# Side-chain swaps in an antibody Fv against a bacterial nucleotidyl transferase domain protein

The target was a bacterial polymerase nucleotidyl transferase domain-containing protein.

Target sequence: MPRITPYDEQILTYMKAHGASRVGVFGSYARGEARKDSDLDLLVSFSQQQSLLGLIRMERELSELVGVKIDLLTEQAISPYLIERIRRELKVIPQ

Starting Fv, with VH and VL each numbered sequentially: VH: EVQLVQSGAEVKKPGSSVKVSCKASGGTSSSYITSWVRQAPGQGLEWMGGILPSLGITNYAQKFQGRVTITADESTSTAYMELSSLRSEDTAVYYCARTDFGPDEDVPEEISWGQGTLVTVSS VL: NFMLTQPHSVSESPGKTVTISCTRSSGSISSYYVYWYQQRPGSAPTTVIYRNDERQSGVPDRFSGSIDSSSNSASLTISGLKTEDEADYYCQSSDYDSMTRVFGGGTKLTVL

This is the structural model for those sequences.
């Protein structure tokens, strides 16, 4: 699989260490348009439920690590309308 | 408050390597990233790379990829930056900087700087 | 790649307000966090602003950071200028195409 972002390896290693079972990229990075977007959008599936404070900490730490703003979402945080749009463009980082 | 103390100044010959240390003390959080930044004489700041020590994840500036190695030893709260194949244009003050994250969104993060380490590369 | 352009120097009188600009050459300023650092002569940098507009602990509230998407720039504003504010100021942001963070060229602030 071609790289989705310049940070795929770092993102995957980080998220798996925090209990992620799947890491997907959506939004401008998934469309190849990232220079027009404010955030790197991740849809992450966790094996165990995460607290809001835990998600915020992961967002901050990963953002600092990779140097771009991370918008970290889970299925619980997404409206049904938005998840349908995300599925159309979602690119899963291969394990 | 985190304090960062770096190793002393070094004089190196072209083609050699240098390894600079950065030891942290004080109110260390469980979540932090250590970065390395250099400044050539009379010039601005240049980012070299960073490390998340808890997971060993490193990122290097493309300019330094292949020449820089950043490591950390959590047991001694020390980060290291090694730059190989030194050239005269690598003469600079090398800084470590450390970003400590708070436990939630309302706790401010802190970014601390070491005192700098002068590395002079001369033939 | 991209550049962050800062004025080479700015000056203003004690008690006045100065604004130091940091203009991004390509990509959106809003897509990446902007940081501001102060460096006095002969000293290591210290952090003034992180993540666009958050002051580091211990930094006086007369220092503020802002982002202007329309001009694709960030600004550091220092009100109530004091002679101790005389220093070099650097902005920093990130590059999409590499793991490279970029510093602006720096601005020498003189307080006259």
């Amino acid at each position: 699989m071609p790289r989705i972002t310049p940070y795929d390896e770092q993102i995957l290693t980080y998220m798996k260490a925090h209990g992620a079972s799947r890491v997907g990229v959506f939004g401008s990075y998934a469309r190849g348009e990232a220079r027009k977007d404010s955030d790197l959008d991740l849809l992450v599936s966790f094996s165990q439920q995460q607290s809001l404070l835990g998600l915020i900490r992961m967002e901050r730490e990963l953002s600092e690590l990779v140097g771009v703003k991370i918008d970290l979402l889970t299925e619980q945080a997404i409206s049904p309308y938005l998840i349908e749009r995300i599925r159309r463009e979602l690119k899963v980082i291969p394990q | 408050e985190v304090q960062l103390v770096q190793s002393g100044a070094e004089v190196k010959k072209p083609g050699s390597s240098v390894k600079v240390s950065c030891k942290a003390s004080g109110g260390t959080s469980s979540s932090y990233i250590t970065s390395w930044v250099r400044q050539a004489p009379g010039q601005g700041l240049e980012w070299m790379g960073g490390i998340l020590p808890s997971l060993g994840i490193t990122n290097y500036a493309q300019k330094f990829q292949g020449r820089v190695t950043i490591t950390a030893d959590e047991s001694t709260s020390t980060a290291y930056m090694e730059l190989s194949s030194l050239r005269s244009e690598d003469t600079a003050v090398y800084y470590c900087a450390r970003t400590d994250f708070g436990p939630d969104e309302d706790v401010p993060e802190e970014i601390s700087w070491g005192q700098g380490t002068l590395v002079t590369v001369s033939s | 790649n991209f550049m962050l352009t800062q004025p080479h120097s700015v000056s203003e009188s004690p008690g006045k307000t100065v604004t130091i600009s940091c203009t991004r050459s390509s990509g959106s300023i809003s897509s990446y966090y902007v940081y501001w650092y102060q460096q006095r002569p002969g000293s290591a940098p210290t952090t003034v602003i992180y993540r666009n507009d958050e002051r580091q602990s211990g930094v006086p509230d007369r220092f503020s950071g802002s982002i202007d998407s329309s001009s694709n720039s960030a600004s550091l504003t220092i009100s109530g200028l004091k002679t101790e504010d005389e220093a070099d100021y650097y902005c920093q942001s990130s590059d999409y195409d590499s793991m490279t963070r970029v510093f602006g060229g720096g601005t020498k602030l003189t307080v006259l």

Every structure and binding outcome described here was computed, and none was measured.

## Candidate 1

Swapping VH leucine 52 to serine together with VL serine 94 to aspartate was predicted to be damaging. The leucine, in CDR-H2, had rested against target Tyr14 and Leu65, while the serine, in CDR-L3, had hydrogen-bonded to the backbone of target Gly67. The variant could not be placed reliably on the target. Lost hydrophobic surface or a charge pressed against the backbone could explain this, but the two effects could not be separated.

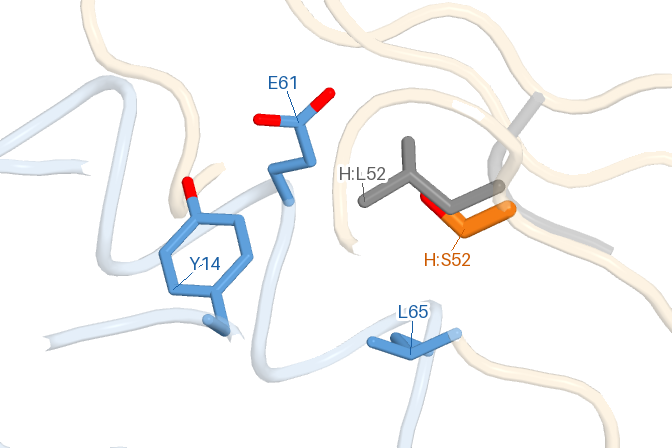
VH leucine 52 to serine, overlaid on the earlier pose, with the old side chain gray, the new one orange, and target Tyr14, Glu61 and Leu65 blue. Dashes in these pictures mark polar contacts in a single prediction; the text follows the consensus of the predictions, so the two can differ.

## Candidate 2

Changing VL arginine 101 to tyrosine made the Fv less likely to bind than the starting design, by the model. This CDR-L3 arginine had held target Glu64 through both a salt bridge and a hydrogen bond to its backbone. With tyrosine, no convincing complex emerged, plausibly because a neutral ring cannot replace that charge pairing.

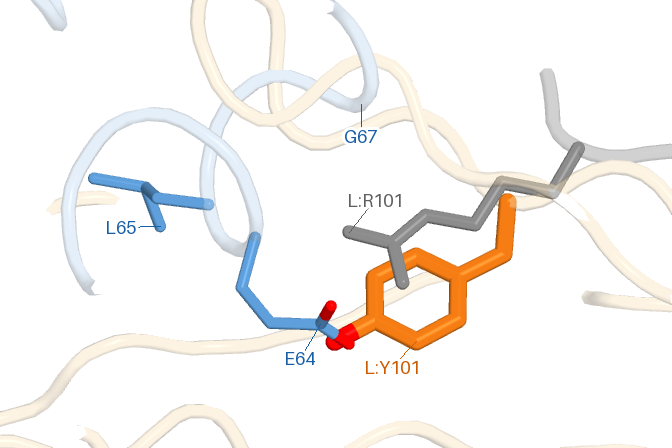
VL arginine 101 to tyrosine, overlaid on the earlier pose beside target Glu64, Leu65 and Gly67.

## Candidate 3

In CDR-L1, VL tyrosine 33 to glutamine was predicted to be tolerated, though it was not kept. The ring had lain against target Lys69, whereas glutamine found no lasting partner. The backbone of VL Ser30 also lost its hydrogen bond to that lysine. Neither contact seemed essential.

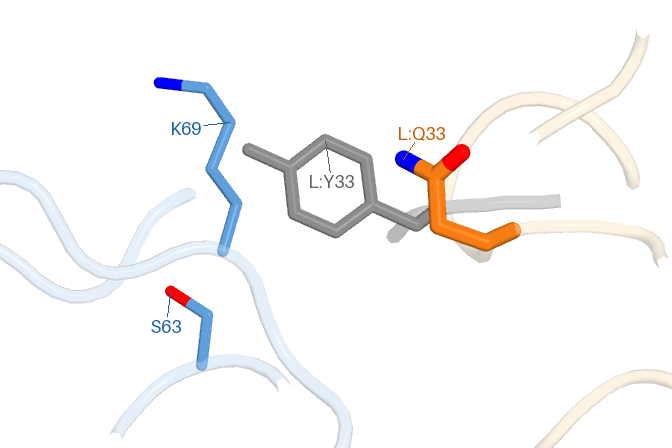
VL tyrosine 33 to glutamine, with target Ser63 and Lys69.

## Candidate 4

The swap of VL arginine 101 to glycine was predicted to be harmful. It removed the side chain that had engaged target Glu64 and left the binding mode uncertain. Glycine may also have loosened the loop, but since tyrosine had fared poorly too, the loss of arginine's interactions was the simpler explanation.

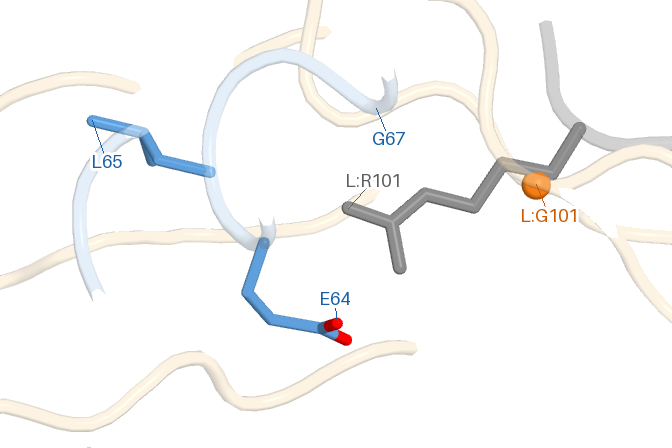
VL arginine 101 to glycine, superimposed on the earlier pose near target Glu64, Leu65 and Gly67.

## Candidate 5

Combining VH aspartate 106 to serine with VL tyrosine 96 to aspartate lowered the modelled likelihood of binding. VH Asp106, in CDR-H3, had made no consistent contact, but VL Tyr96, in CDR-L3, had leaned on target Pro6 and Tyr29. The variant had no dependable pose. Putting a carboxylate against those rings was the likelier cause, although neither swap was tested alone.

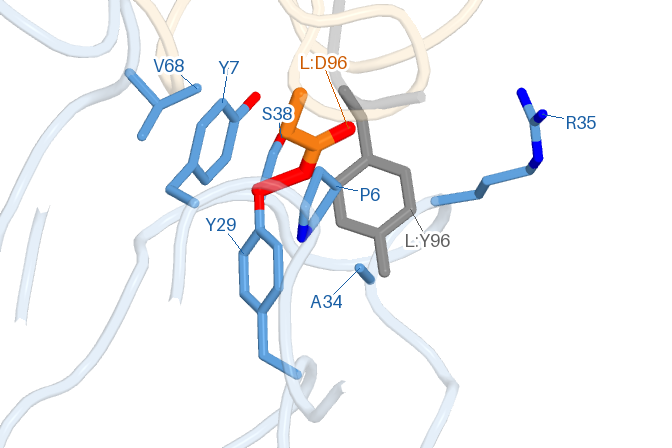
VL tyrosine 96 to aspartate, among target residues including Pro6, Tyr7, Tyr29 and Val68.

## Candidate 6

Together, VH isoleucine 57 to asparagine and VL aspartate 97 to arginine were predicted to be damaging, so the starting design remained the best so far. The CDR-H2 isoleucine had nestled among target Gln10, Thr13, Tyr14 and Leu65, while the CDR-L3 aspartate had lacked a regular partner. The model settled on no clear arrangement for the variant. A polar amide may have suited that helical patch poorly, but the arginine could also have contributed.

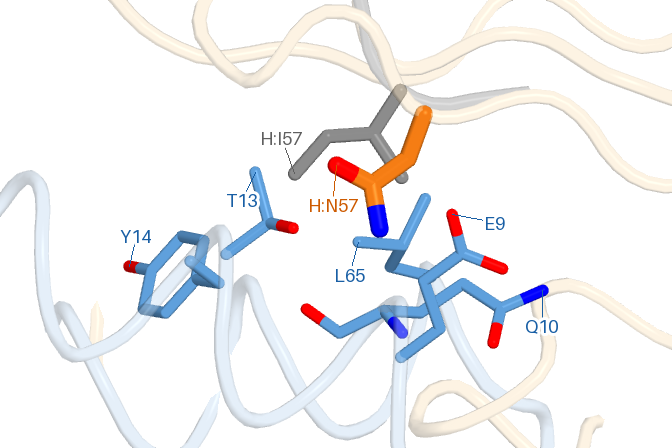
VH isoleucine 57 to asparagine, overlaid on the earlier pose against target Gln10, Thr13, Tyr14 and Leu65.

## Candidate 7

With VL tyrosine 96 to phenylalanine, the Fv was far more likely to bind, by the model, and became the best design so far. Tyrosine had touched target Pro6 and Tyr29 and hydrogen-bonded through its backbone to target Tyr7. Phenylalanine gave up that bond but sat in a pocket formed by target Thr5, Pro6, Tyr7, Tyr29, Leu40, Val66 and Val68. Burying a hydroxyl is costly, so removing it probably let the ring settle into these largely nonpolar surroundings.

Elsewhere, VH Asn59 traded its hydrogen bond to target Gln10 for contact with target Tyr7. VL Met99 reached target Pro6, and VL Ser31 formed a main-chain hydrogen bond with target Lys69.

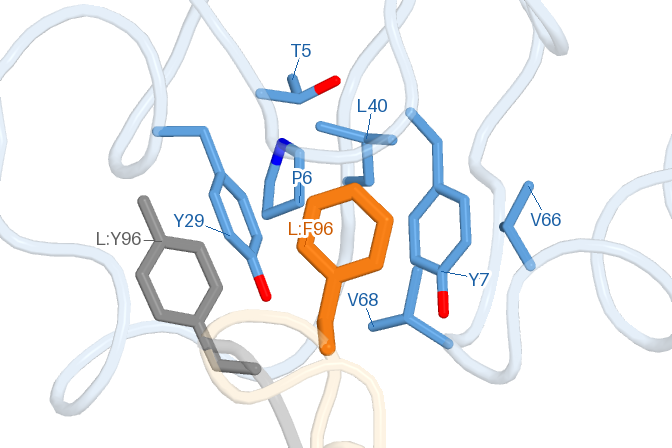
VL tyrosine 96 to phenylalanine, with target Thr5, Pro6, Tyr7, Tyr29, Leu40, Val66 and Val68.

## Candidate 8

On the design now carrying VL Phe96, VH leucine 55 to tyrosine was predicted to be harmful. The CDR-H2 leucine had contacted target Tyr14 and Ala17. Tyrosine kept both and added packing and a hydrogen bond with target His18, so the contacts did not explain the decline.

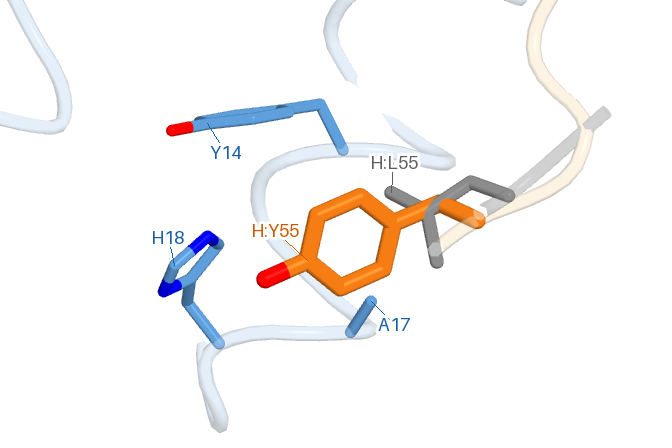
VH leucine 55 to tyrosine, beside target Tyr14, Ala17 and His18.

## Candidate 9

VH proline 103 to alanine, in CDR-H3, was predicted to be harmless but was not carried forward. The proline backbone had hydrogen-bonded to target Arg57, whereas alanine only grazed target Leu53 and Arg57. That bond apparently contributed little.

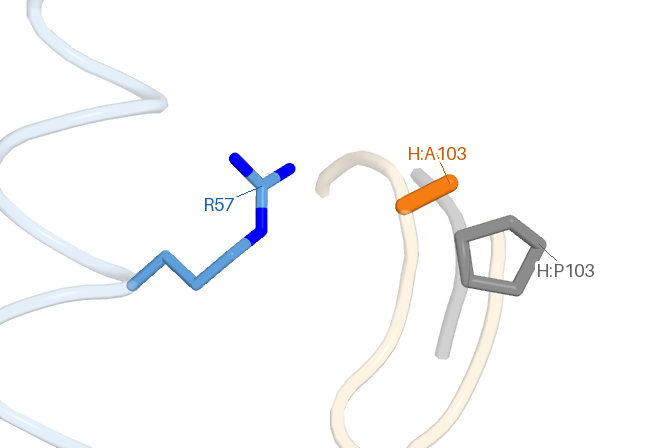
VH proline 103 to alanine, next to target Arg57.

## Candidate 10

Swapping VH glutamate 105 to methionine left the Fv about as likely to bind, by the model, and the glutamate stayed. It had merely brushed target Leu53, while methionine lay across target Leu53, Ile56 and Arg60. The cost of ordering a flexible side chain may have offset the extra packing.

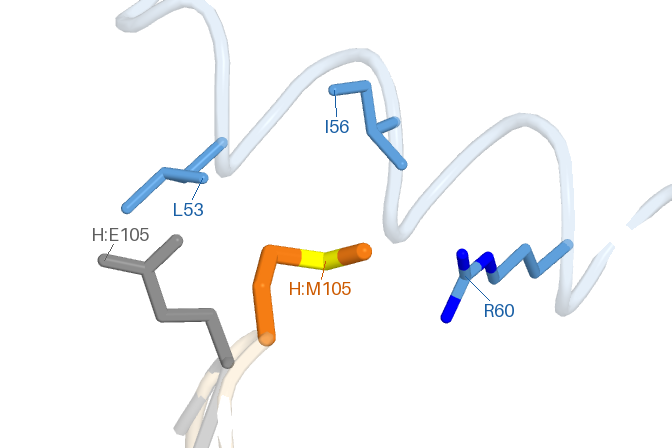
VH glutamate 105 to methionine, with target Leu53, Ile56 and Arg60.

## Candidate 11

Also in CDR-H3, VH phenylalanine 101 to lysine was predicted to be severely damaging. The ring had covered target Arg60, Glu61 and Glu64, but lysine made only glancing contact with target Arg57. VH Pro103 lost its hydrogen bond to that arginine, while VL Ser28 gained contact with target Asp37. Despite its glutamates, this helix seemed to favor a broad packing surface over a positive charge, perhaps because long charged side chains also offer nonpolar stems.

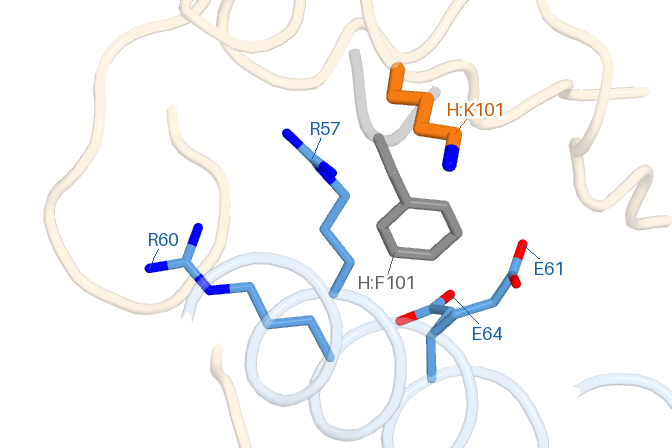
VH phenylalanine 101 to lysine, facing target Arg57, Arg60, Glu61 and Glu64.

## Candidate 12

VL tyrosine 33 to tryptophan was predicted to be tolerated, leaving the best design so far unchanged. The larger ring still lay against target Lys69, although VL Ser31 lost its main-chain bond to that residue. Taken with the glutamine result, this suggested a permissive position.

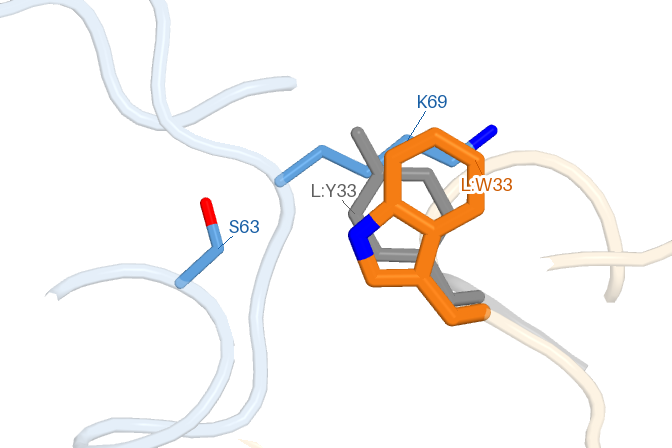
VL tyrosine 33 to tryptophan, near target Ser63 and Lys69.

## Candidate 13

Pairing VH asparagine 59 to aspartate with VL aspartate 95 to isoleucine made binding far less likely, by the model. The CDR-H2 asparagine had touched target Tyr7 and hydrogen-bonded to the backbone of target Leu65, while the CDR-L3 aspartate had no persistent target contact. No trustworthy pose was found. An aspartate side chain cannot normally donate a hydrogen bond to a backbone carbonyl, and the isoleucine might have disturbed its loop, so either could have been responsible.

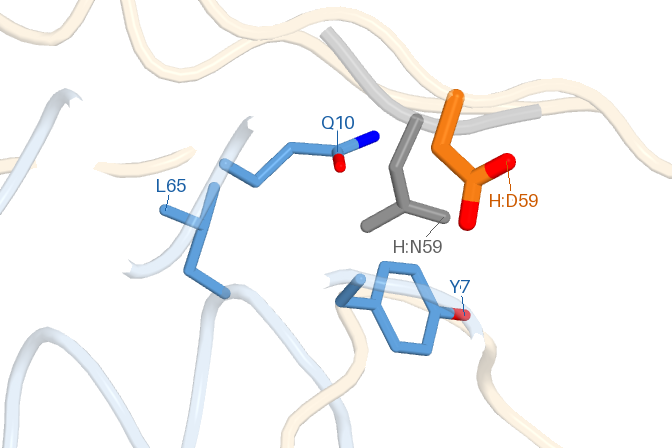
VH asparagine 59 to aspartate, superimposed on the earlier pose with target Tyr7, Gln10 and Leu65.

## Candidate 14

The combination of VL serine 26 to aspartate and VL phenylalanine 96 to tryptophan was predicted to be very harmful. In CDR-L1, the aspartate formed a salt bridge with target Lys36 where serine had been unengaged. Tryptophan retained target Pro6, Tyr7 and Tyr29 but lost Thr5, Leu40, Val66 and Val68. The backbone bonds from VH Pro103 to target Arg57 and from VL Ser31 to target Lys69 also disappeared, as did the contact of VL Met99 with target Pro6. The indole was probably too bulky for the pocket, though its effect was not isolated.

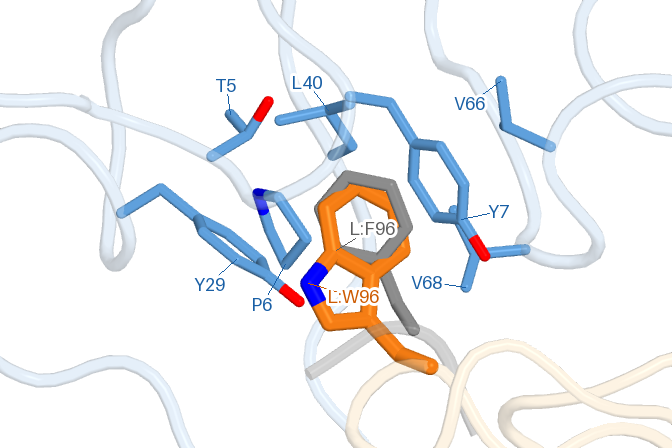
VL phenylalanine 96 to tryptophan, with target Thr5, Pro6, Tyr7, Tyr29, Leu40, Val66 and Val68.

## Candidate 15

VH leucine 52 to methionine with VL aspartate 97 to phenylalanine was predicted to be strongly advantageous, and both swaps were kept. Methionine preserved the contact with target Tyr14 but lost target Leu65. The aspartate had only skimmed target Pro6, Tyr29 and Ala34, whereas phenylalanine packed against the latter two.

VH Asn59 regained its hydrogen bond to target Gln10, and VL Tyr35 added packing against target Glu64. Meanwhile, VH Phe101 lost contact with target Arg60, and VL Ser31 lost its bond to the backbone of target Asp37. The new aromatic packing was a plausible source of the gain, but the credit belonged to the pair.

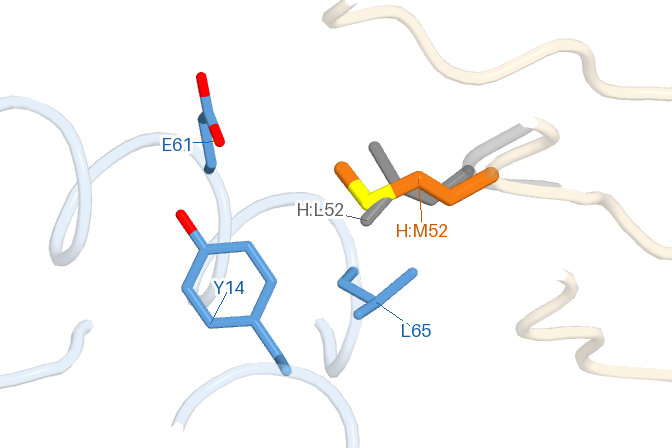
VH leucine 52 to methionine, beside target Tyr14, Glu61 and Leu65.

## The best design overall

Candidate 15, carrying VH Met52, VL Phe96 and VL Phe97, had a confidently predicted interface and was far more likely to bind than the starting design, by the model.

Final sequence: VH: EVQLVQSGAEVKKPGSSVKVSCKASGGTSSSYITSWVRQAPGQGLEWMGGIMPSLGITNYAQKFQGRVTITADESTSTAYMELSSLRSEDTAVYYCARTDFGPDEDVPEEISWGQGTLVTVSS VL: NFMLTQPHSVSESPGKTVTISCTRSSGSISSYYVYWYQQRPGSAPTTVIYRNDERQSGVPDRFSGSIDSSSNSASLTISGLKTEDEADYYCQSSDFFSMTRVFGGGTKLTVL

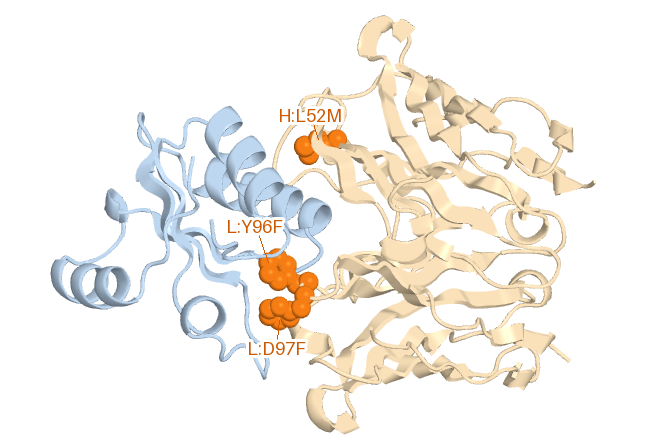
The whole final complex, with the target pale blue, the binder pale orange, and the side chains that differ from the start as orange spheres.

## What this target wants from a binder

The predictions most clearly favored phenylalanine at VL 96, in the pocket around target Tyr29, Leu40, Val66 and Val68. They also favored VL Phe97 and VH Met52 as a pair. Around target Glu64, they preferred an aromatic ring at VH 101 and arginine at VL 101, which in the final complex bonded to the backbone of target Glu64 and Leu65. Leucine suited VH 55, against target Tyr14 and Ala17. Paired swaps gave weaker support for keeping hydrophobic VH Ile57 and the hydrogen-bonding VH Asn59 and VL Ser94.

VL 33, VH 103 and VH 105 accepted the swaps tried. The predictions argued against lysine at VH 101, tyrosine at VH 55, removal of VL Arg101, and a hydroxyl at VL 96, where charge or extra bulk was probably unwelcome too. Additional contacts alone did not reliably improve predicted binding.